# Shaping a minibinder against a Leptospira N-acetyltransferase

The site considered here, on an N-acetyltransferase from Leptospira, mixes hydrophobic side chains with charged ones of both signs. A binder has to cover the former without stranding the latter away from water or a polar partner. All structures and outcomes below are computed rather than measured, so every effect on binding is a prediction.

Target sequence: MDLHLRPVSTSDSELLFGWVNEPEVRKNSFDSKPIEWKNHLVWFENKIKDKNSIILILEFEKKPIGQIRFDKENKTKTYRIDFSVDARYRGKGLGKHIIKLGCEYLENQLLKNKISLIGEVKTENIASQKSFLSNGFKINSKGSNKIVFEKNI

Starting minibinder, 92 residues: MSSSDLTLEELRERFEERLLEAATLLLDYRDESGGGDSEPRRDWRELKRDADRAAENGEDAAYWRRFDREARELSRRLRRRLRRLRRRRRRR

A model of the two together, with the target as the first chain:
């Protein structure tokens, strides 16, 4: 299928760096400071070797359009989701689809293992909230600044 | 459609956007129909194949205007099928 997820490769470091530093991505992050390349590179090299982390790139016509990452919490069956869509492709509902495809990928990799997925979203980030809700996530908790979405698969 | 003033490059870019839109509707249809009918997916693949050949052959704007119309028609059909499925779900 021409709209699909692929595993991250070592050559994606600059791509991910550019996305994570997009103004809207920084604004929607709980730590909004710009990320320095040297810190990103160390993080990236560690993440691609981390058995508890899965990073997937959404592609259309071989063009990368977004990413989703699943980070497993140590000694649990819980994965934390981080996702973003390239600024050029926002406003098209792709956040919903990247989460859907990511969950399908993870289910296929883990087979019959039951897991919990969580997404933490700022209360002002309505687009991300809609993306989780459209995928059948439920509100687990709601604070003044953060909503925690959860889905068991 | 008012595509007559677009350059060839702009027409091709717009077609890519149409294909992406149709691809997202195909995903929605697959999800809501439980796997669904393969006809719209086959039509999407045929359109993409035809457009790839046209790009390789350097075909003119008339081809890309036709591809635009076909992609929009496919999305329109998918939206109608989705509306039908959603009405059935509400009746239950």
């Amino acid at each position: 299928m021409d709209l699909h997820l692929r595993p991250v490769s070592t050559s994606d470091s600059e791509l991910l760096f550019g996305w994570v530093n997009e103004p809207e991505v920084r604004k929607n992050s709980f730590d909004s400071k710009p990320i320095e390349w040297k810190n990103h590179l160390v993080w990236f090299e560690n993440k691609i070797k981390d058995k508890n982390s899965i990073i997937l790139i959404l592609e259309f016509e071989k063009k990368p359009i977004g990413q989703i990452r699943f980070d497993k919490e140590n000694k649990t069956k819980t994965y934390r989701i981080d996702f973003s869509v390239d600024a050029r492709y926002r406003g098209k509902g792709l956040g919903k689809h990247i989460i859907k495809l990511g969950c399908e990928y993870l289910e296929n990799q883990l087979l019959k293992n039951k897991i919990s997925l969580i997404g933490e979203v700022k209360t002002e980030n309505i687009a991300s909230q809609k993306s989780f809700l459209s995928n059948g996530f439920k509100i687990n908790s709601k604070g003044s600044n953060k909503i925690v979405f959860e889905k068991n698969i | 459609m008012s595509s007559s003033d677009l350059t060839l490059e702009e027409l091709r870019e717009r077609f890519e956007e149409r294909l992406l839109e149709a691809a997202t509707l195909l995903l929605d249809y697959r999800d809501e129909s439980g796997g669904g009918d393969s006809e719209p997916r086959r039509d999407w693949r045929e359109l993409k194949r035809d457009a790839d050949r046209a790009a390789e052959n350097g075909e003119d704007a008339a081809y890309w205007r036709r591809f635009d119309r076909e992609a929009r028609e496919l999305s329109r059909r998918l939206r109608r099928r989705l509306r039908r499925l959603r009405r059935r779900r509400r009746r239950r």

Initially, the binder's first helix lays L19, L20, A23 and L27 across a surface that includes the target's L3, F60, Y89 and L94. Its second helix reaches the target's D2, F60 and E61. In each round, a script mutates the running best, which begins as the starting design.

## Round 1: W to Y at position 44

Once W to Y at position 44 is introduced, the predicted interaction stays about the same. On the second helix, tryptophan lies against the target's D2 and F60. Tyrosine keeps D2 and exchanges the F60 contact for a hydrogen bond to E61, apparently an even trade. The starting design remains the running best.

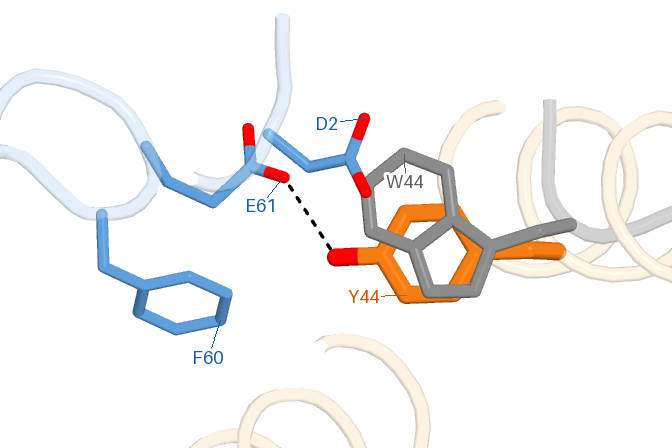
W to Y at position 44 near the target's D2, F60 and E61, with the old side chain gray, the new one orange and target residues blue. These views use one predicted model apiece and draw its polar contacts as dashes; a bond that most other predictions lack is treated as absent in the text.

## Round 2: L to F at position 19, L to Q at 27, D to E at 28

Were the binder to take on L to F at position 19, L to Q at 27 and D to E at 28, the predicted result would be a large loss of binding. Originally, L19 touches the target's F60, L27 covers M1, L3, H97 and L101, and D28 bonds with K96 and H97. A polar glutamine may suit the largely hydrophobic surroundings of position 27 poorly, but the variant cannot be placed reliably enough to tell. It is discarded.

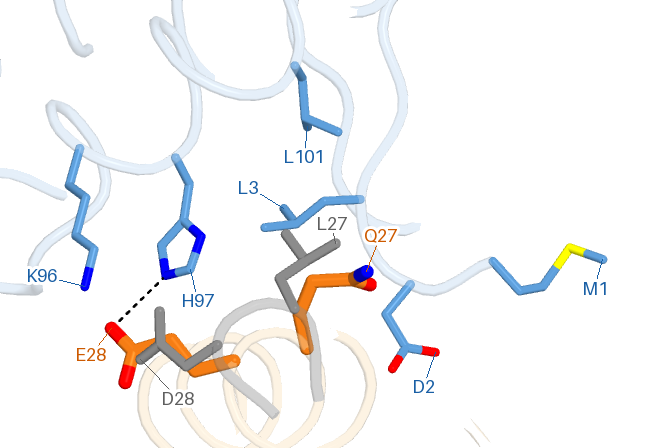
L to Q at position 27 and D to E at 28, with the target's M1, L3, K96, H97 and L101.

## Round 3: E to Q at position 16, L to F at 20, D to S at 31

The computed expectation is that E to Q at position 16, L to F at 20 and D to S at 31 together weaken binding. Glutamine gives up the salt bridge to the target's K63 and only grazes F60 and E61. F20 trades the target's L3 for I65 and K92, while serine keeps K100 and removes a like charge near E104. The binder's T24 and R30 also lose their bonds to H97 and E104. These polar losses may outweigh the gains, and the set is dropped.

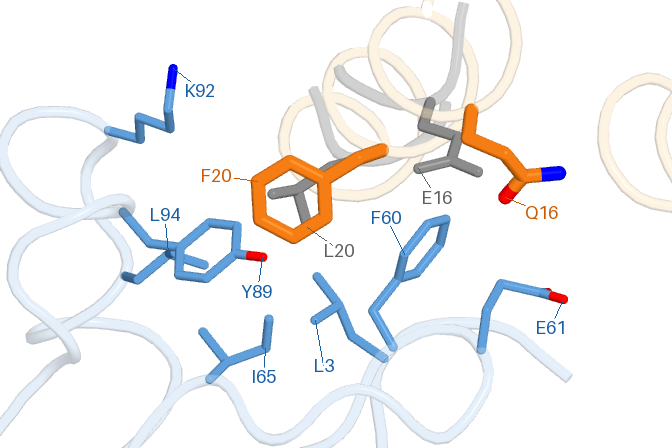
L to F at position 20 and E to Q at 16, with the target's L3, F60, E61, I65, Y89, K92 and L94.

## Round 4: E to F at position 16

According to the prediction, the variant with E to F at position 16 binds better than the running best. In place of a salt bridge to K63, this first-helix residue now nestles among the target's F60, E61, K63, I65 and Y89. Further along, the binder's T24 shifts its hydrogen bond from H97 to the backbone of K92. Burying a ring among aromatic and aliphatic groups is probably worth more than the ion pair. F16 is carried forward.

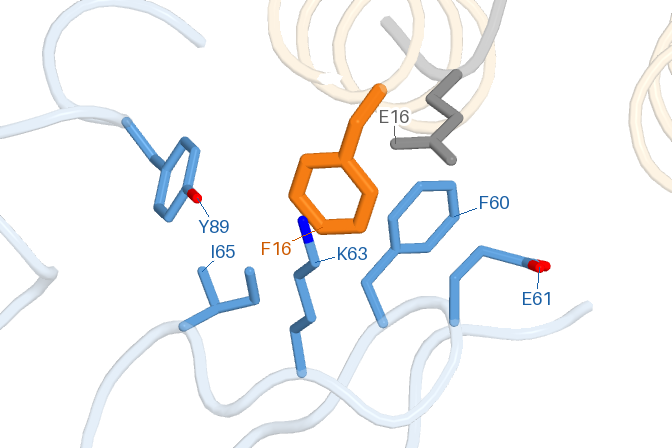
E to F at position 16, with the target's F60, E61, K63, I65 and Y89.

## Round 5: A to Y at position 23, W to Y at 44

Once A to Y at position 23 and W to Y at 44 are introduced, the modelled interaction strengthens. Alanine, midway along the first helix, touches only the target's F60. Y23 extends to L3 and D2 and hydrogen-bonds to the D2 backbone, while Y44 leaves F60 and also bonds to D2. Because Y44 alone was neutral, Y23 is the likelier source of the gain, although that test preceded F16. Both tyrosines join the running best.

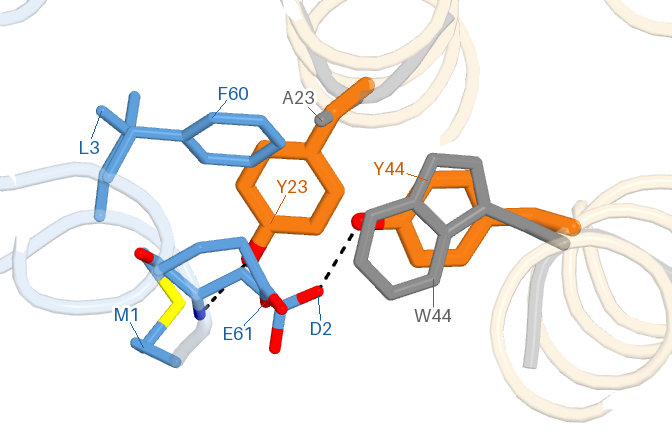
A to Y at position 23 and W to Y at 44, with the target's M1, D2, L3, F60 and E61.

## Round 6: Y to R at position 23, K to Y at 48

Were the binder to adopt Y to R at position 23 and K to Y at 48, predicted binding would fall sharply. The pair removes the ring lying against the target's L3 and F60, along with the second-helix charge that pairs with E61. Either loss could matter, but the pose is too uncertain to reveal new contacts. Neither mutation is kept.

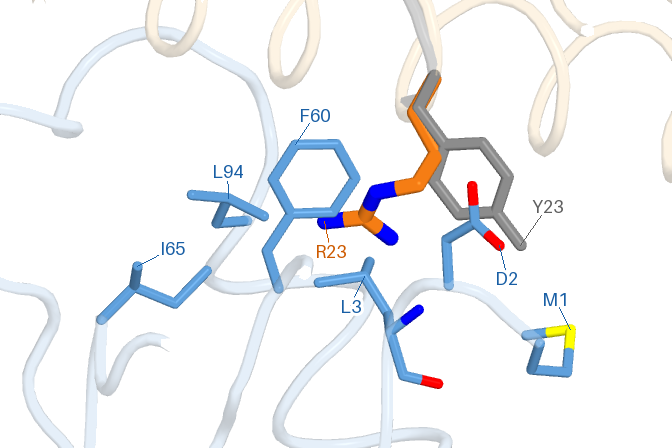
Y to R at position 23, laid onto the earlier design's pose, with the target's M1, D2, L3, F60, I65 and L94.

## Round 7: E to K at position 13, F to W at 16, Y to K at 23

The expectation is that E to K at position 13, F to W at 16 and Y to K at 23 greatly weaken binding. E13 bonds with the target's K63, R88 and Y89, whereas lysine sets a positive charge beside R88. W16 touches only E61, suggesting that the larger ring fits poorly where phenylalanine sat. K23 retains L3 and F60 but swaps the backbone hydrogen bond for a salt bridge to D2. The running best stands.

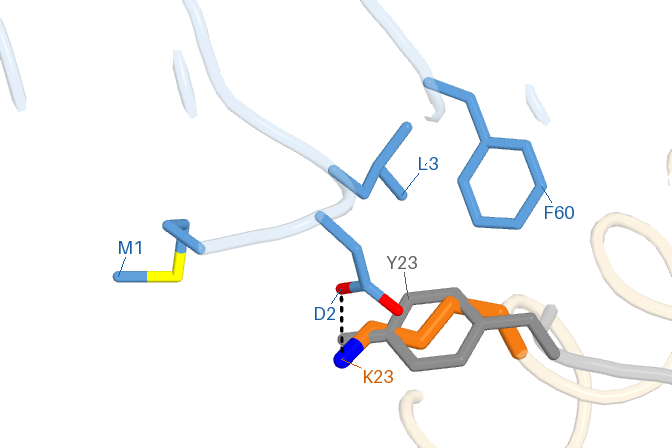
Y to K at position 23, with the target's M1, D2, L3 and F60.

## Round 8: E to V at position 17, T to V at 24, D to E at 31

According to the prediction, the variant with E to V at position 17, T to V at 24 and D to E at 31 outperforms the running best. V17 keeps the contact with the target's Y89, now without a charge. V24 gives up threonine's bond to the K92 backbone and its contact with H97, resting on G93 and L94. D31 only brushes K100, but the longer glutamate forms a salt bridge with K96. Both the more hydrophobic face and the ion pair may contribute, and all three mutations are retained.

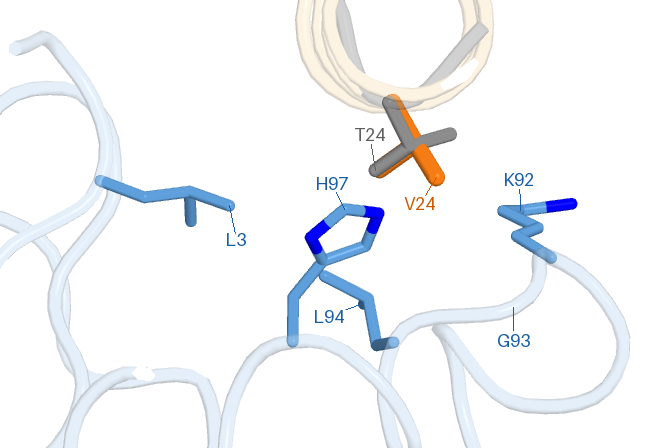
T to V at position 24, with the target's L3, K92, G93, L94 and H97.

## Round 9: Y to D at position 44, R to K at 45

Once Y to D at position 44 and R to K at 45 are introduced, the predicted interaction weakens. Both original second-helix residues bond to the target's D2. Aspartate merely skims M1, lysine finds no lasting partner, and the binder's Y23 loses its backbone hydrogen bond. The unravelling of contacts around D2 plausibly explains the decline, and the pair is set aside.

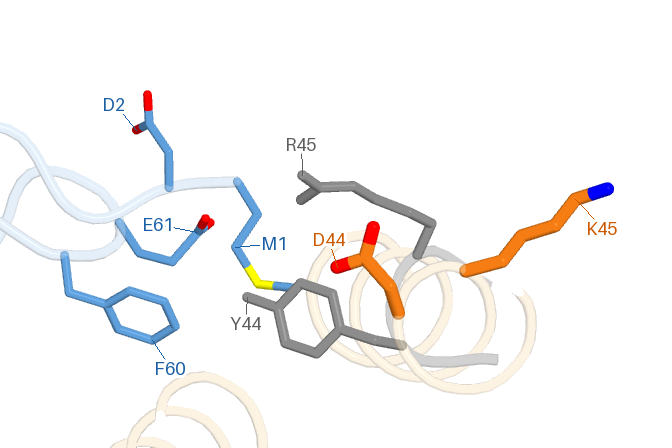
Y to D at position 44 and R to K at 45, with the target's M1, D2, F60 and E61.

## Round 10: F to L at position 16, L to Q at 20, L to G at 27

Were the binder to carry F to L at position 16, L to Q at 20 and L to G at 27, much of its predicted binding would be lost. F16 and L20 jointly cover the target's F60, I65 and Y89, and L27 meets M1 and H97. The replacements strip hydrophobic bulk from this face, and glycine can destabilize a helix. No dependable pose emerges to test these explanations, and the variant is abandoned.

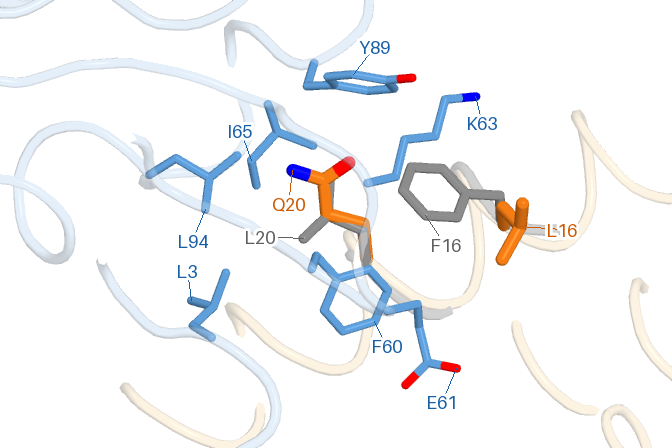
L to Q at position 20 and F to L at 16, laid onto the earlier design's pose, with the target's F60, I65, Y89 and L94.

## Round 11: V to I at position 17, Y to R at 44

The computed expectation is that V to I at position 17 and Y to R at 44 weaken binding substantially. Isoleucine keeps the target's Y89 and adds K92, while arginine replaces tyrosine's packing and hydrogen bond at D2 with a salt bridge. The binder's Y23 loses its bond to the D2 backbone, but the contacts do not explain so large a drop. V17 and Y44 stay.

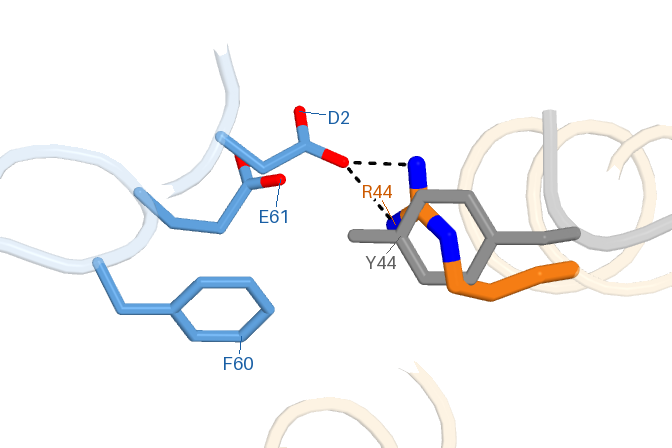
Y to R at position 44, with the target's D2, F60 and E61.

## Round 12: L to W at position 19, E to Y at 21, L to Y at 27

According to the prediction, the variant with L to W at position 19, E to Y at 21 and L to Y at 27 binds worse than the running best. W19 adds the target's E61 to its F60 contact, Y21 leans on the previously grazed K92, and Y27 trades M1 for a hydrogen bond to K100. However, the binder's Y23, V24 and E31 lose their links to the D2 backbone, G93 and K96, respectively. The added bulk may unsettle the first helix, and none of it is kept.

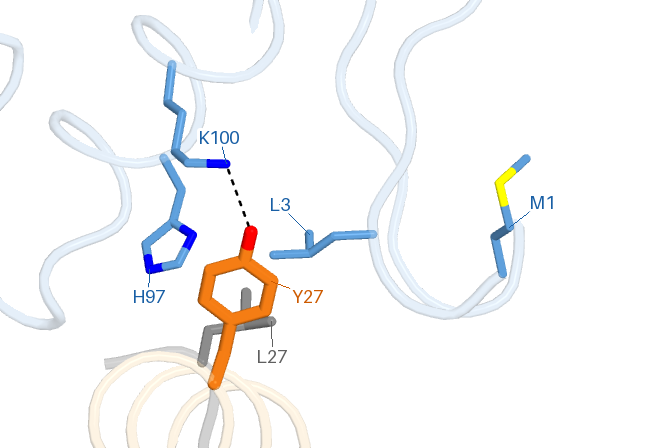
L to Y at position 27, with the target's M1, L3, H97 and K100.

## Round 13: V to Q at position 24, L to T at 27

Once V to Q at position 24 and L to T at 27 are introduced, the modelled interaction weakens greatly. Glutamine leaves the target's G93, bonds to the K92 backbone and touches L94 and H97. Threonine keeps H97 but loses M1, and the binder's Y23 sheds its backbone bond. The new hydrogen bond probably cannot repay the cost of making this stretch more polar. The running best is unchanged.

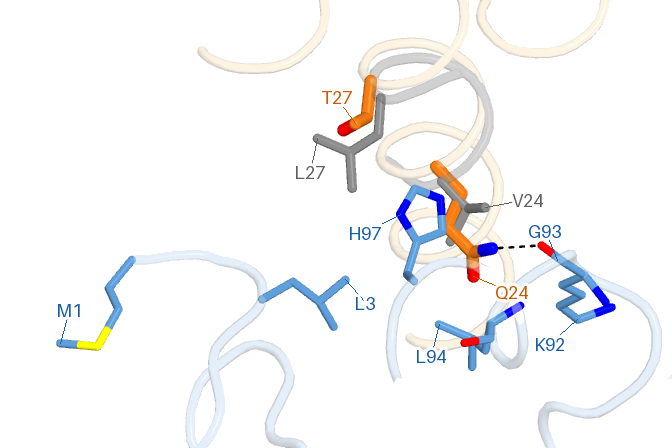
V to Q at position 24 and L to T at 27, with the target's M1, K92, G93, L94 and H97.

## Round 14: F to D at position 16, L to Y at 20, K to I at 48

Were the binder to take on F to D at position 16, L to Y at 20 and K to I at 48, a severe loss of predicted binding would follow. Aspartate cannot reproduce the ring's packing on the target's F60, I65 and Y89, tyrosine may crowd the same patch, and isoleucine cannot form a salt bridge with E61. These remain inferences, since the variant has no trustworthy pose. The set is discarded.

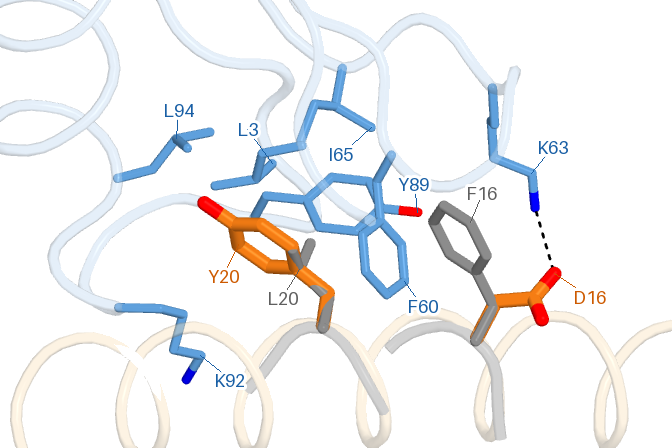
L to Y at position 20 and F to D at 16, with the target's F60, K63, I65, Y89 and L94.

## Round 15: F to M at position 16, E to K at 31

The expectation is that F to M at position 16 and E to K at 31 weaken binding. Methionine retains the target's F60 but lets go of K63, I65 and Y89, suggesting that shape matters here as well as hydrophobicity. Lysine cannot pair with the target's K96 as glutamate does, and makes no stable contact. Neither mutation advances.

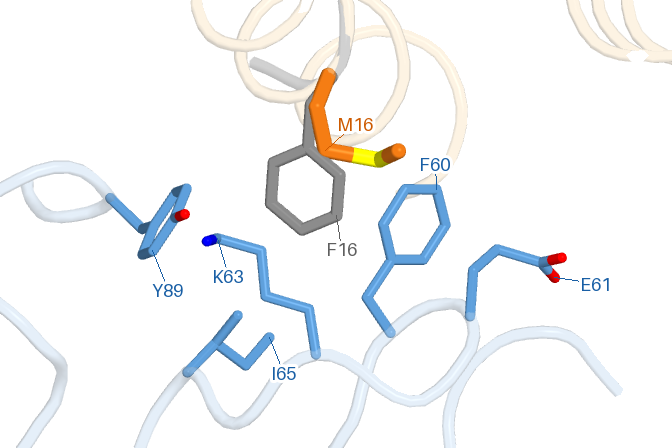
F to M at position 16, with the target's F60, E61, K63, I65 and Y89.

## Round 16: E to Q at position 13, E to P at 31, R to Q at 45

According to the prediction, the variant with E to Q at position 13, E to P at 31 and R to Q at 45 falls below the running best. Q13 still hydrogen-bonds to the target's Y89, but the salt bridges from these positions to K63, K96 and D2 disappear. Proline may also distort the first helix. A new bridge from the binder's K48 to D2 apparently fails to compensate, so the original charges stay.

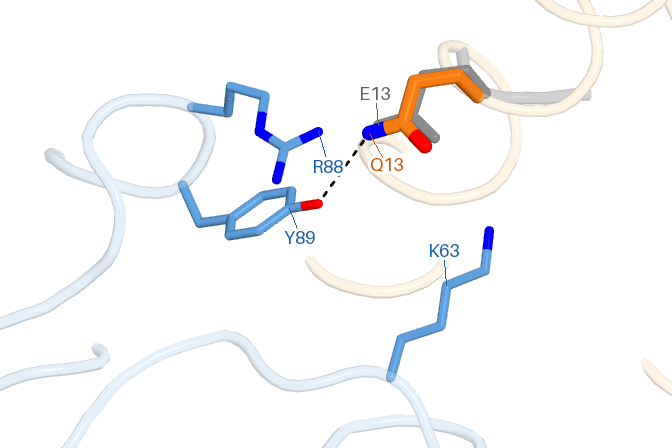
E to Q at position 13, with the target's K63, R88 and Y89.

## Round 17: L to K at position 19, Y to P at 44

Once L to K at position 19 and Y to P at 44 are introduced, the predicted interaction weakens sharply. K19 keeps the target's F60 and forms a salt bridge with E61, but the binder's K48 loses its own bridge to that residue. Proline abandons D2 and may disrupt the second helix, while Y23 loses its backbone bond. The pair is not carried forward.

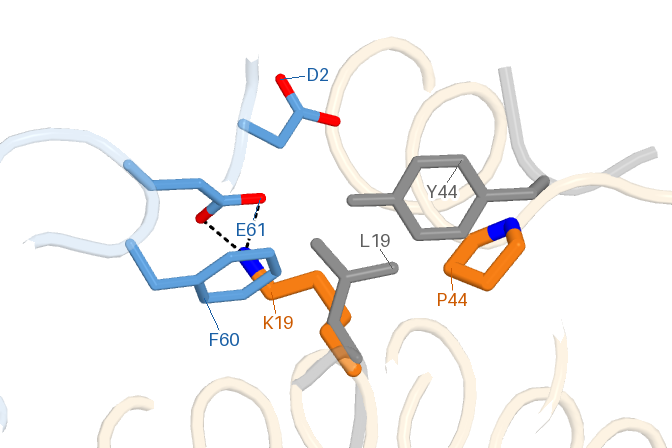
L to K at position 19 and Y to P at 44, with the target's D2, F60 and E61.

## Round 18: D to L at position 28, R to H at 45

Were the binder to adopt D to L at position 28 and R to H at 45, predicted binding would decline. D28 bonds with K96 and H97 on a target helix, and R45 pairs with the target's D2. Neither replacement holds a contact, probably because leucine lacks a polar group and histidine is shorter than arginine and usually neutral. Both are set aside.

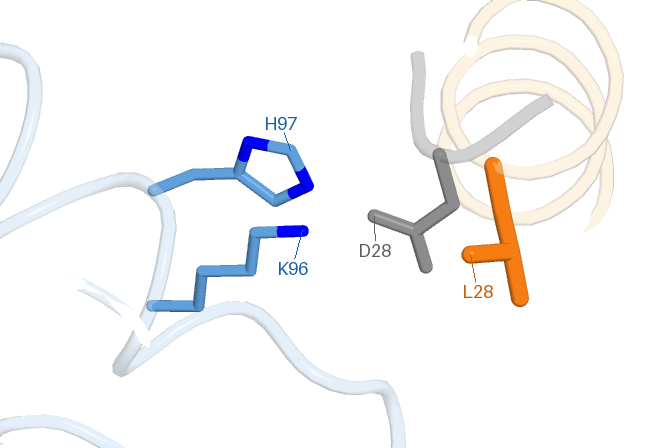
D to L at position 28, with the target's K96 and H97.

## The final design

The best design overall comes from round 8 and is predicted to bind far better than the starting design, with a confidently modelled interface. It carries F16, V17, Y23, V24, E31 and Y44.

Final sequence: MSSSDLTLEELRERFFVRLLEAYVLLLDYREESGGGDSEPRRDYRELKRDADRAAENGEDAAYWRRFDREARELSRRLRRRLRRLRRRRRRR

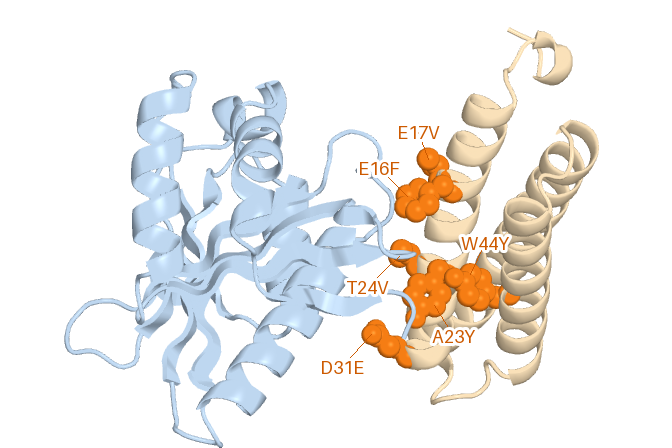
The final complex, with the target pale blue, the binder pale orange and side chains that differ from the start as orange spheres.

## What the target asks of a binder

The predictions favor a hydrophobic face on the binder's first helix. Phenylalanine at position 16, set among the target's F60, I65 and Y89, has the clearest support, as the only mutation to improve predicted binding on its own. Tyrosine at 23 comes next, covering L3 and F60 while bonding to the D2 backbone. Leucines at 19, 20 and 27 and valines at 17 and 24 complete the face.

Around it, the predictions favor complementary polar groups. The binder's acidic E13 meets the target's K63, and its D28 and E31 meet K96. On the second helix, Y44 and R45 engage the target's D2, and K48 pairs with E61.

The predictions disfavor variants that make the hydrophobic face more polar, crowd it with extra rings, remove or reverse the flanking charges, or put proline in the helices. Loss of the bond from Y23 to the D2 backbone also recurs among the poorer variants. Because these changes were tested in combination, they are patterns to avoid rather than established effects of single residues.